User: The target is an archaeal PIN domain-containing protein: MGRIGLDSNVFLCVLLPGATKTGRENIDGSERVLKSLGGTNEGITSSIVLAEIAWAFLREGKGGPEMEGAREVIEGMEGLEINPVDPDIAWRAGKLRGRHYEKESPISYQDTVYLATSLREKVDALYTTDPHLLELEEEEIPIVEPKDFNEQRAGKRS

The starting minibinder is: MKKEPPSLEELNLENHEKTKKLRRPGKGILVAQITDEDGSLYFVVKIDDLETGKTSYVIFKLDKNGNAYIYLKKEEN

Backbone model:
Amino acid sequence: MGRIGLDSNVFLCVLLPGATKTGRENIDGSERVLKSLGGTNEGITSSIVLAEIAWAFLREGKGGPEMEGAREVIEGMEGLEINPVDPDIAWRAGKLRGRHYEKESPISYQDTVYLATSLREKVDALYTTDPHLLELEEEEIPIVEPKDFNEQRAGKRS
Amino acid sequence: MKKEPPSLEELNLENHEKTKKLRRPGKGILVAQITDEDGSLYFVVKIDDLETGKTSYVIFKLDKNGNAYIYLKKEEN
């Protein structure tokens, strides 16, 4: 069973793709990623995902039952672990941001929280559409777009 | 293209309720993840209002073309 890290954009690609500004291939890839949970993969995300989901739904004018429903989808999703942002993760995220932040590529605290969570959990890959994460030269785990799910990972497992 | 929501009977929820997760008190619960024959993915959230006794649903659909819909339904019975 694989272990994969997920940022908020993977969930938004399936639940509210208009909020993601991503292409069709990443919508299809995110669907494949989420369908793999509870079967071939265990998904790992940070509780900061709930803040990002709530904000995305509010920003799109869907702050009522749609937003509450999206929370229940994520909190109820089989094969998904939601890790707290504990003090250790918060500390690691701050260090990661200090290491990687550049004016031309201003990585956010949310991004570094997902990365810190994925690194501590030793995931096989972190799936994201965020260009600030995708540009990183992370040596411990691959950071991968959802469109590349499956074909890239098969070689690493054998 | 088709924007009409499926009926609760069309979703056949009783045969798809395989995600019995720990529920938060007084909140909804994800009761089904369904891929239907036309390739659409559904997430069905059931909400029981404990004060009124009424049940409602939030249904997320992603069709095979990548279009997403959110349906809000109330159960009358």
């Amino acid at each position: 069973m694989g272990r994969i890290g997920l940022d908020s954009n993977v969930f938004l690609c399936v639940l509210l793709p208009g909020a993601t500004k991503t292409g069709r291939e990443n919508i299809d890839g995110s669907e494949r990623v989420l369908k793999s949970l509870g079967g071939t993969n265990e998904g790992i995300t940070s509780s900061i995902v709930l803040a990002e989901i709530a904000w995305a739904f509010l920003r799109e004018g869907k702050g009522g039952p749609e937003m509450e429903g999206a929370r229940e989808v994520i909190e109820g999703m089989e094969g998904l672990e939601i890790n707290p942002v504990d003090p250790d993760i918060a500390w690691r995220a701050g260090k990661l941001r200090g290491r990687h932040y550049e004016k031309e590529s201003p990585i956010s605290y949310q991004d570094t929280v997902y990365l810190a969570t994925s690194l501590r959990e030793k995931v096989d890959a972190l799936y994201t559409t965020d260009p600030h994460l995708l540009e990183l030269e992370e040596e411990e785990i691959p950071i991968v777009e959802p469109k590349d799910f499956n074909e890239q990972r098969a070689g690493k497992r054998s | 293209m088709k924007k009409e929501p499926p009926s609760l009977e069309e979703l056949n929820l009783e045969n798809h309720e395989k995600t019995k997760k720990l529920r938060r008190p007084g909140k909804g619960i994800l009761v089904a993840q369904i891929t239907d024959e036309d390739g659409s993915l559904y997430f069905v959230v059931k909400i029981d209002d404990l004060e009124t006794g009424k049940t409602s649903y939030v249904i997320f659909k992603l069709d095979k073309n990548g279009n997403a819909y959110i349906y809000l339904k109330k159960e009358e019975n």

Advisor: All structures and effects on binding here are reasonable guesses from computation, not measurements.

User: Predict which way the binder edits Gly28Ala, Asp38Lys and Asn65Asp shift affinity.

Advisor: Downward; affinity likely drops sharply, and no reliable pose emerges. Originally, Gly28 grazes target Glu72, Asp38 has no lasting contact, and the backbone of loop residue Asn65 hydrogen-bonds to target Arg24. These contacts don't explain the loss. The start remains the reference.

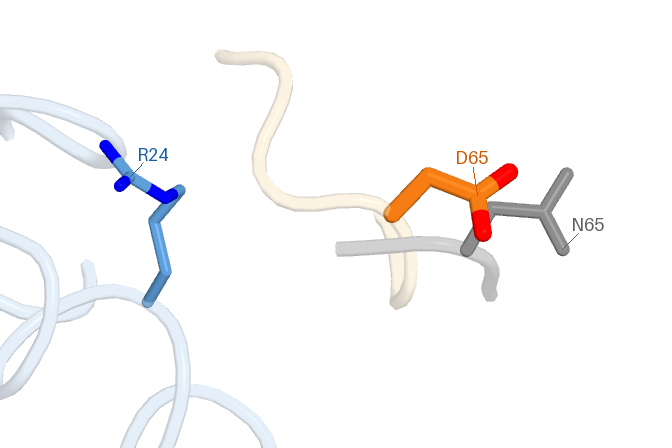
Asn65Asp beside target Arg24, with the old side chain gray, the new one orange and the target blue. Dashes in these pictures mark polar contacts in a single prediction; the discussion ignores those that don't recur across predictions.

User: Before I order Gly28Ala, Val44Pro and Asn65Asp, do they hurt binding?

Advisor: No, they are predicted to help, and this mutant becomes the reference. Ala28 and Pro44 make no lasting contact, while Asp65 keeps the backbone bond. Binder Leu30 leaves target Val73 and Gly76, but binder Lys20 and Leu22 settle on target Gly76 and Glu72 respectively, and binder Lys18 bonds to target Leu37's backbone. The previous mutant shares two edits, so the gap between them lies in omitting Asp38Lys, adding Val44Pro, or both.

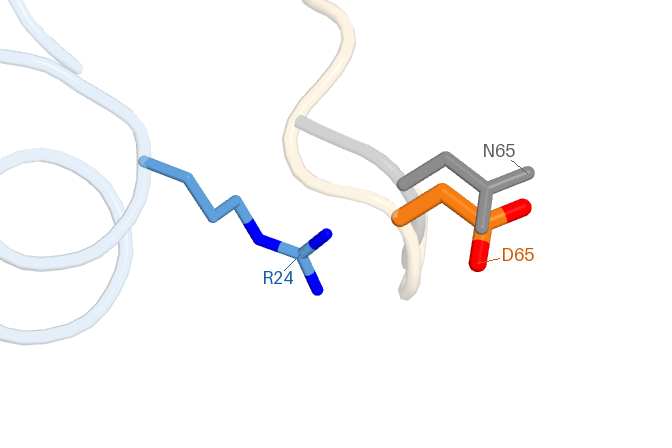
Asn65Asp with target Arg24.

User: Should I expect Lys2Glu, Ser7Asn and Lys74Glu to boost binding?

Advisor: Yes, a boost is likely, so these carry forward into the new reference. None of these positions holds a target contact before or after, and binder Ile70 merely loses touch with target Pro17. The binder becomes more negative, but the contacts don't explain the gain.

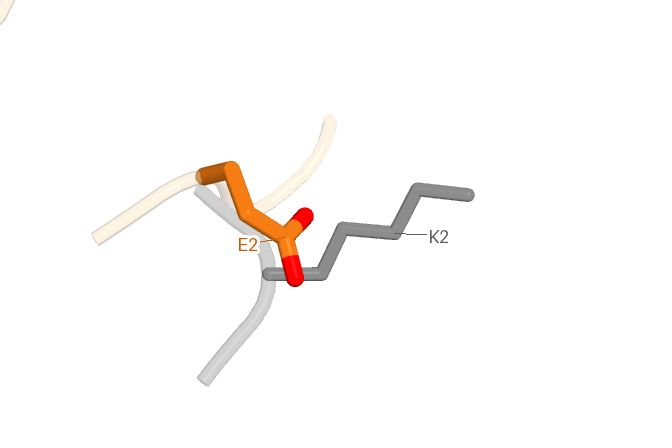
Lys2Glu, with no target residue near enough to draw.

User: Are Lys64Arg, Ile70Val and Leu72Tyr harmful or helpful?

Advisor: Very harmful, the prediction suggests, leaving no dependable pose. In the reference, Lys64's backbone bonds to target Arg24, while Ile70 and Leu72 on the last strand cover target Glu66, with Leu72 also against target Pro65. Shrinking one side chain and enlarging the other may spoil that fit.

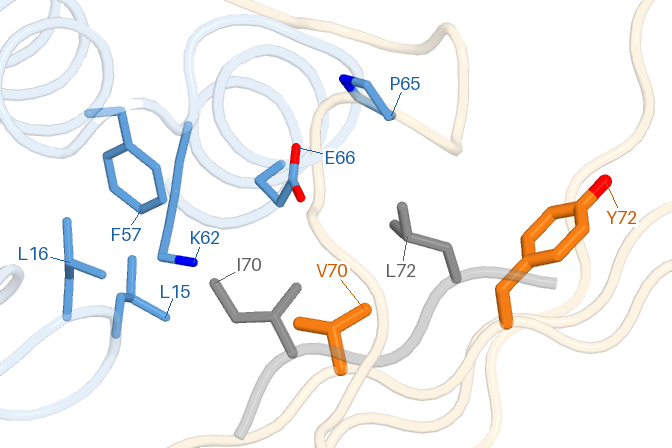
Ile70Val and Leu72Tyr overlaid on the reference pose, near target Phe57, Pro65 and Glu66.

User: Which way do Lys20Arg, Ile29Lys and Lys64Arg move affinity?

Advisor: Downward; a large drop is expected. On the first strand, Lys20 rests on target Gly76 and Glu78, whereas Arg20 has no stable partner. Lys29 only brushes target Glu72, which Ile29 lay against, and Arg64 keeps its backbone bond. Binder Leu22 also comes off the target while binder Ala28 and Leu30 make contact, suggesting that this edge of the sheet shifts.

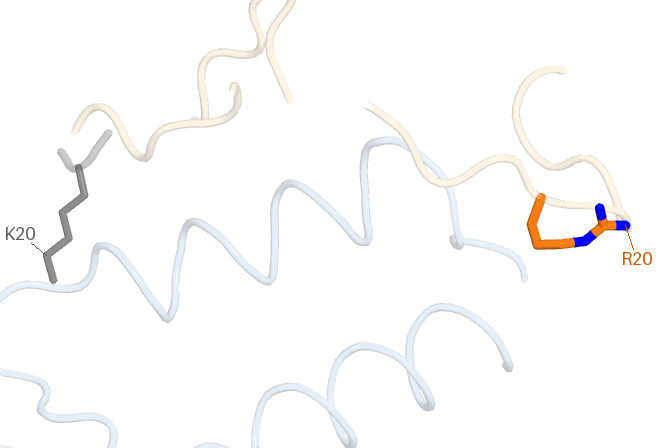
Lys20Arg, with the reference overlaid on the new pose and no target residue in range.

User: Before I order Leu22Phe, Val31Thr and Phe60Tyr, will binding suffer?

Advisor: Yes, predicted binding declines. Leu22 spans target Glu72, Glu75 and Gly76, but Phe22 just skims Gly76. Thr31 retains Val31's contact with target Glu72. On the fourth strand, Tyr60 keeps Phe60's largely nonpolar site of target Leu15, Phe57, Gly69, Ala70 and Val73, adding hydrogen bonds to the backbones of target Glu66 and Ala70. Those may not repay burying a hydroxyl, or the lost packing at position 22 may dominate.

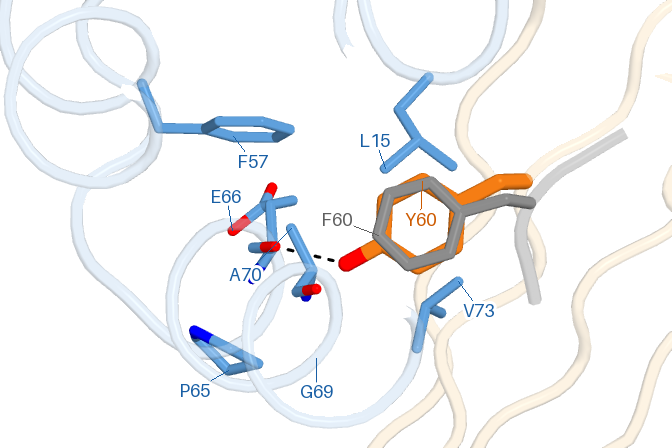
Phe60Tyr among target Leu15, Phe57, Glu66, Ala70 and Val73.

User: Should I expect a boost from Val31Tyr, Val45Lys and Lys64Asp?

Advisor: No, expect a steep decline, with no credible pose. Both valines lie against target Glu72, and Val45 also against target Gly69, whose lack of a side chain lets the sheet approach closely. A bulky ring or a buried charge may not fit there. Asp64 also reverses a charge near target Arg24.

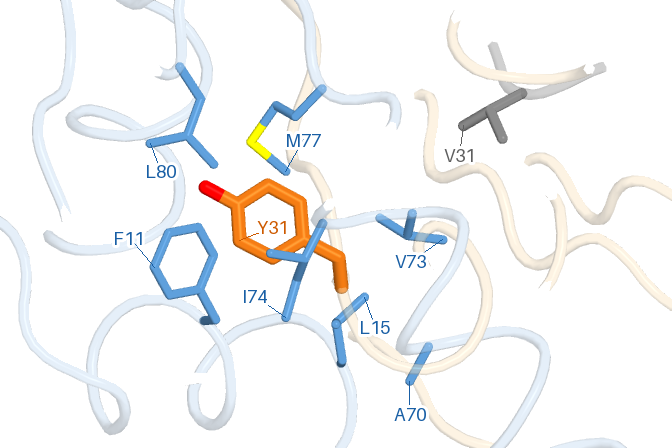
Val31Tyr overlaid on the reference pose, near target Leu15, Val73 and Met77.

User: Are Arg24Met, Val31Thr and Phe60Asn harmful or helpful?

Advisor: Strongly harmful, by prediction, and the pose is uncertain. Binder Arg24 forms salt bridges with target Glu72 and Glu75, despite the like charge of nearby target Arg71. Methionine cannot make them, and small, polar Asn60 probably leaves the phenylalanine's site underfilled. Either could outweigh the subtler Val31Thr.

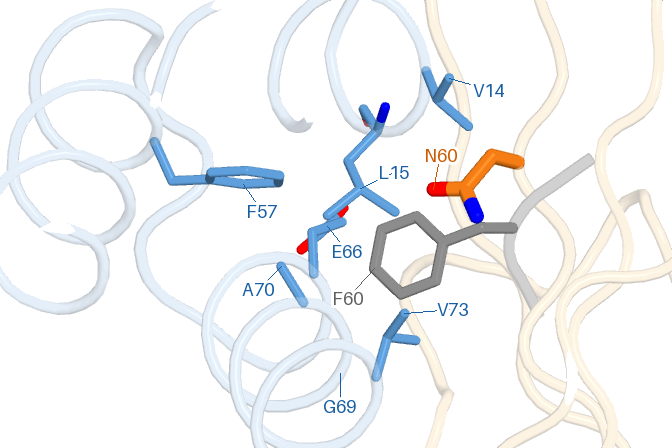
Phe60Asn among target Leu15, Phe57, Ala70 and Val73.

User: Predict the direction for Leu41Arg, Phe60Leu and Lys64Arg.

Advisor: Downward; affinity likely plunges, and no pose is convincing. Leu41, on the third strand, leans on target Glu31 and Lys35, so arginine could meet repulsion as well as attraction. Leu60 stays nonpolar but offers less surface than the ring. Lys64Arg retains the loop's charge.

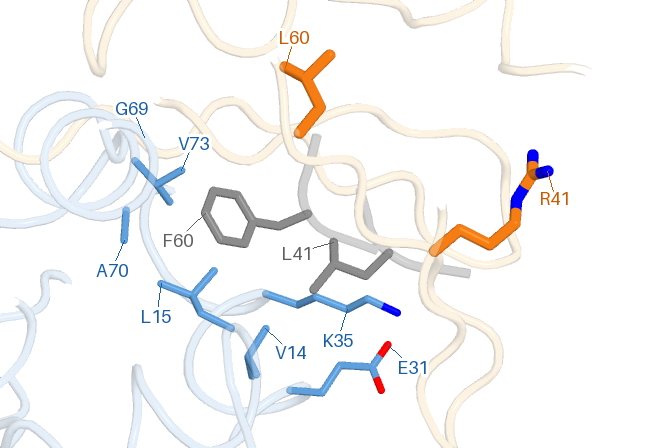
Phe60Leu and Leu41Arg overlaid on the reference pose, near target Leu15, Glu31, Lys35 and Val73.

User: Before I order Leu22Gly, Phe60Leu and Asp65Glu, do they hurt?

Advisor: Yes, modelled binding suffers badly, without a settled pose. Glycine removes the side chain covering target Glu72, Glu75 and Gly76 and may loosen the strand, while Leu60 again shrinks a central contact. Asp65Glu seems milder, since that position bonds through its backbone.

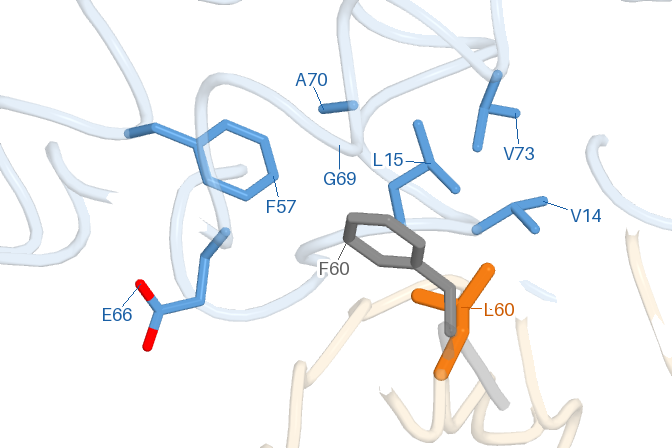
Phe60Leu overlaid on the reference pose, amid target Leu15, Phe57 and Val73.

User: Should I expect Arg24Tyr, Ile29Lys and Val45Ile to boost binding?

Advisor: No, expect a large decline and an unresolved pose. All three original residues touch target Glu72. Tyrosine gives up the salt bridges, lysine replaces a branched nonpolar contact, and isoleucine may crowd target Gly69. Their effects can't be separated.

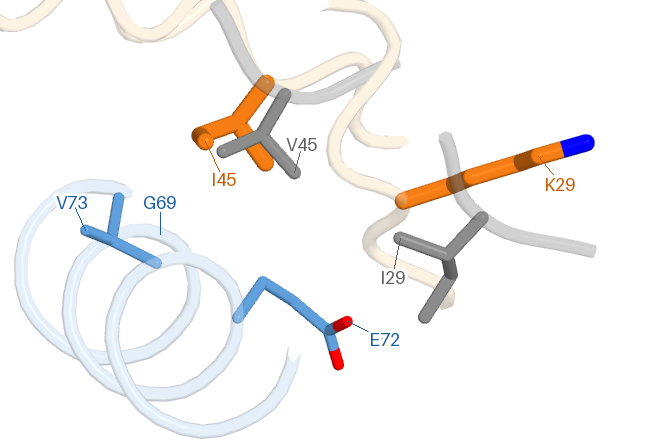
Val45Ile and Ile29Lys by target Gly69, Glu72 and Val73.

User: Are Lys20Asp, Gly66Pro and Ala68Met harmful or helpful?

Advisor: Severely harmful, the modelling indicates, with no trustworthy pose. Asp20 puts a negative charge where lysine meets target Glu78. Gly66, which grazes target Arg24 and Ile27 as the last strand begins, may need a backbone shape that proline forbids. Methionine may be too long for Ala68's spot against target Pro17.

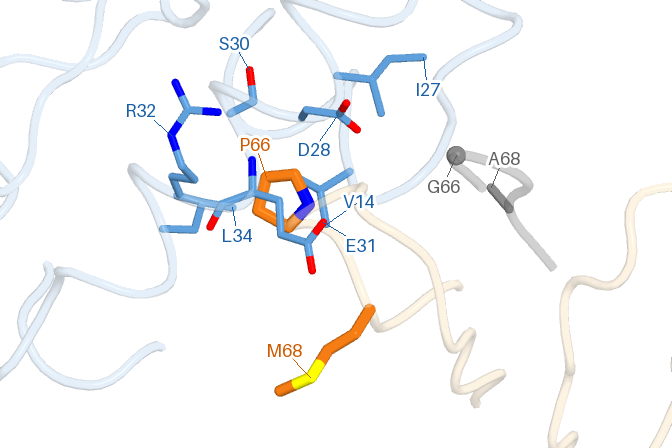
Ala68Met and Gly66Pro overlaid on the reference pose, near target Val14, Ile27 and Glu31.

User: Which way do Lys20Arg, Phe43Gln and Phe60Met shift affinity?

Advisor: Downward; predicted affinity falls a long way, and no clear pose remains. Phe43, on the third strand, sits against target Val14, Leu15, Val73 and Met77, sharing Leu15 and Val73 with Phe60. Swapping both rings for flexible chains, one polar, plausibly dismantles the hydrophobic center, though Lys20Arg may contribute.

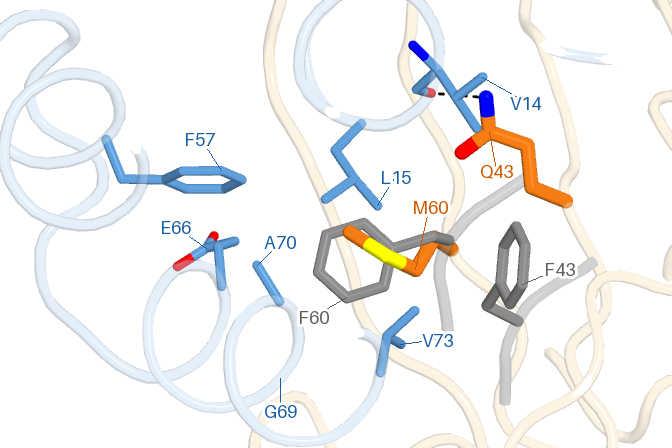
Phe60Met and Phe43Gln near target Val14, Leu15, Phe57 and Val73.

User: Before I order Leu22Met, Leu62Ser and Asp65Ala, do they hurt binding?

Advisor: No, they are predicted to be essentially neutral, so the reference stays. Met22 keeps all of leucine's partners. Ser62 gives up target Val14 and Ile27 but still touches target Glu31, now with a hydrogen bond. Ala65 only grazes target Arg24, losing the backbone bond. New polar contacts may compensate, including a salt bridge from binder Lys27 to target Glu68.

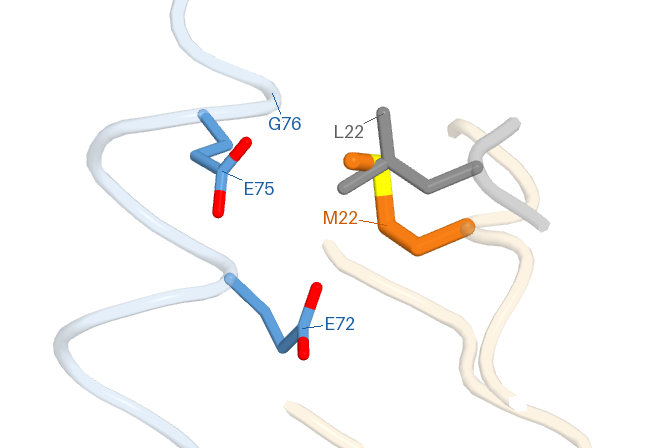
Leu22Met against target Glu72, Glu75 and Gly76.

User: Should I expect a boost from Lys20Arg, Val31Thr and Gln33Glu?

Advisor: No, expect a large decline. Arg20 keeps target Gly76 but loses Glu78, Thr31 lets go of target Glu72, and Glu33, like glutamine, just brushes target Leu34 and Lys35. Binder Leu22 also loses target Glu75. New contacts from binder Ile47 and Ile70 apparently don't offset the weaker hold on this end of the target helix.

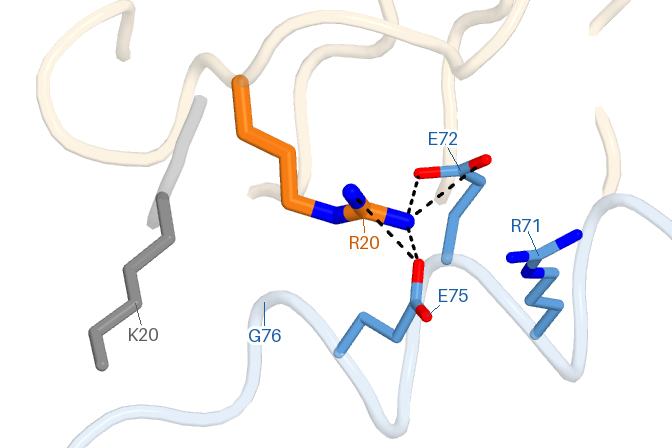
Lys20Arg near target Glu72, Glu75 and Gly76, with the reference overlaid on the new pose.

User: Are Glu2Lys, Arg24Lys and Gln33Gly harmful or helpful?

Advisor: Very harmful in the prediction, which finds no secure pose. Lys24 keeps the charge, but may not bridge target Glu72 and Glu75 as arginine's broader tip does. Glu2Lys undoes an adopted edit away from the interface, and glycine could destabilize the second strand, so arginine's importance remains an inference.

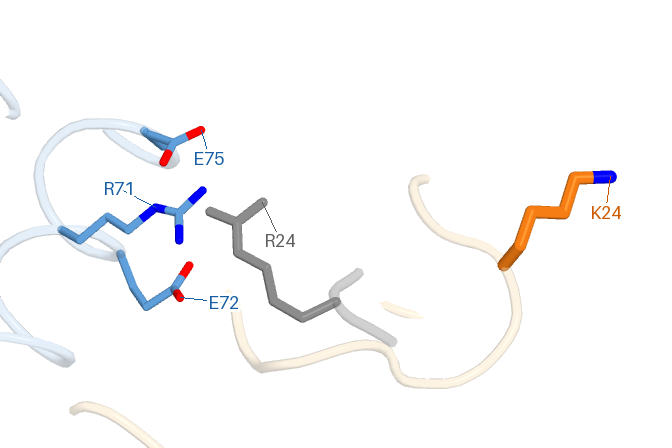
Arg24Lys overlaid on the reference pose, beside target Arg71, Glu72 and Glu75.

User: Predict the direction for Leu22Phe, Asp65Tyr and Leu72Pro.

Advisor: Downward; affinity likely drops heavily, and the pose is undetermined. Phe22 made little contact earlier, and Tyr65 adds bulk near target Arg24. Proline removes leucine's packing against target Pro65 and Glu66 and, lacking a backbone NH, may disrupt the last strand.

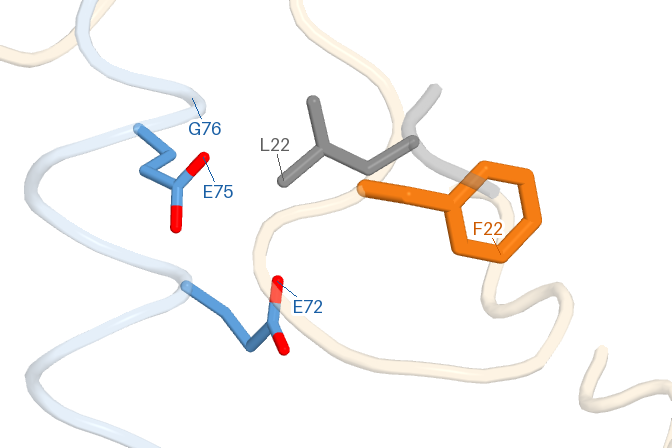
Leu22Phe overlaid on the reference pose, by target Glu72, Glu75 and Gly76.

User: Before I order Leu41Gln, Phe43Tyr and Gly66Ser, will binding suffer?

Advisor: Yes, greatly, according to the prediction, and no firm pose appears. Glutamine makes the contact with target Glu31 and Lys35 more polar, while tyrosine brings a hydroxyl toward greasy target Leu15, Val73 and Met77, where it may lack a partner. Serine might also strain the turn beside position 66.

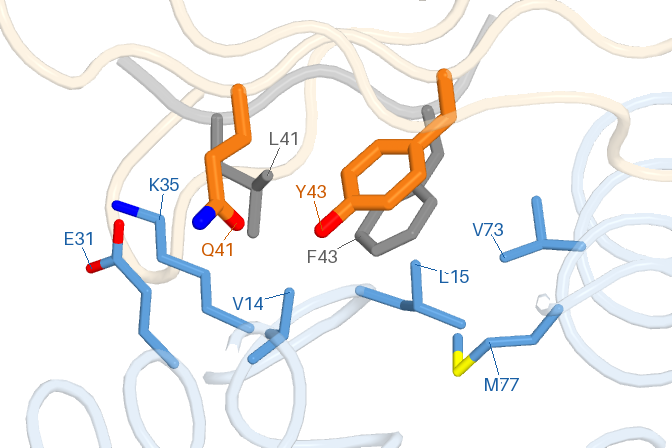
Phe43Tyr and Leu41Gln overlaid on the reference pose, near target Leu15, Glu31, Lys35 and Met77.

User: Should I expect Lys20Arg, Val31Thr and Thr35Pro to boost binding?

Advisor: No, expect a sharp decline. Arg20 stops packing against target Glu78 but hydrogen-bonds to the backbones of target Gly76 and Met77. Thr31 moves from target Glu72 to Gly76, and Pro35 loses threonine's faint touch on target Lys35. Binder Lys18 even gains a salt bridge to target Glu78, so contacts alone explain little; proline may distort the second strand.

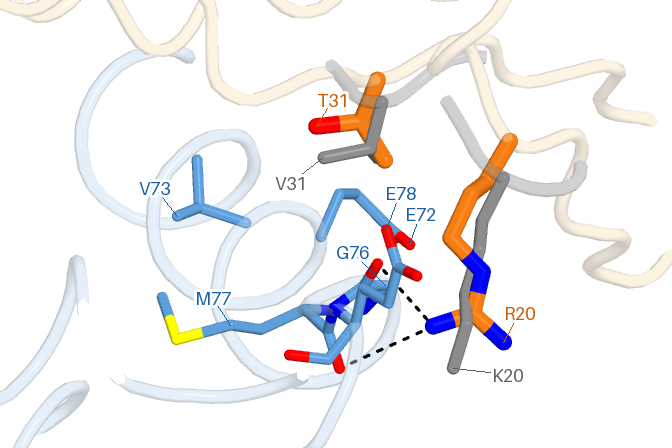
Lys20Arg and Val31Thr near target Glu72, Gly76, Met77 and Glu78.

User: Which design comes out best?

Advisor: The third mutant, carrying Lys2Glu, Ser7Asn, Gly28Ala, Val44Pro, Asn65Asp and Lys74Glu. It has a confidently modelled interface and is predicted to bind far better than the start: MEKEPPNLEELNLENHEKTKKLRRPGKAILVAQITDEDGSLYFPVKIDDLETGKTSYVIFKLDKDGNAYIYLKEEEN

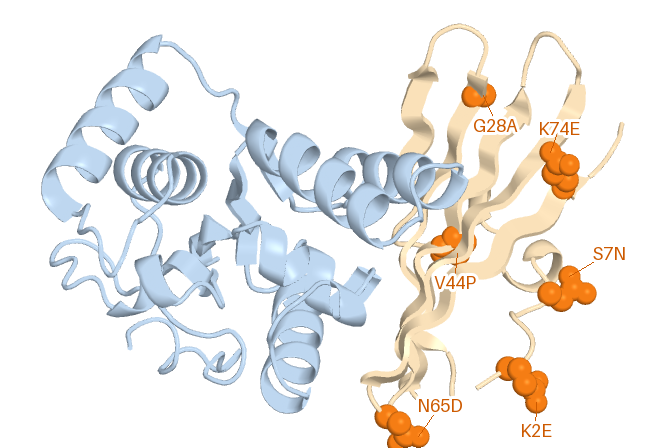
The final complex, with the target pale blue, the binder pale orange and side chains changed from the start as orange spheres.

User: What does this target want from a binder?

Advisor: The predictions favor a sheet lying closely along the target helix from Pro65 to Gly76, though no edit appears alone, so each position's role is inferred. Binder Phe43 and Phe60 form the aromatic center over target Leu15 and Val73, surrounded by nonpolar Ile29, Val31, Leu41, Val45, Val58, Ile70 and Leu72.

On the binder's first strand, they favor Arg24 for target Glu72 and Glu75, leucine or methionine at 22, and lysine at 20, where every arginine-bearing mutant fares far worse. Binder positions 62 and 65 look more tolerant, and the adopted edits lie mostly outside the interface.

They disfavor replacing either central phenylalanine, putting charge or bulk into the snug nonpolar contacts, and changing Gly66. Proline within strands is risky, with Pro44 the exception. Extra hydrogen bonds or salt bridges do not by themselves improve predicted binding.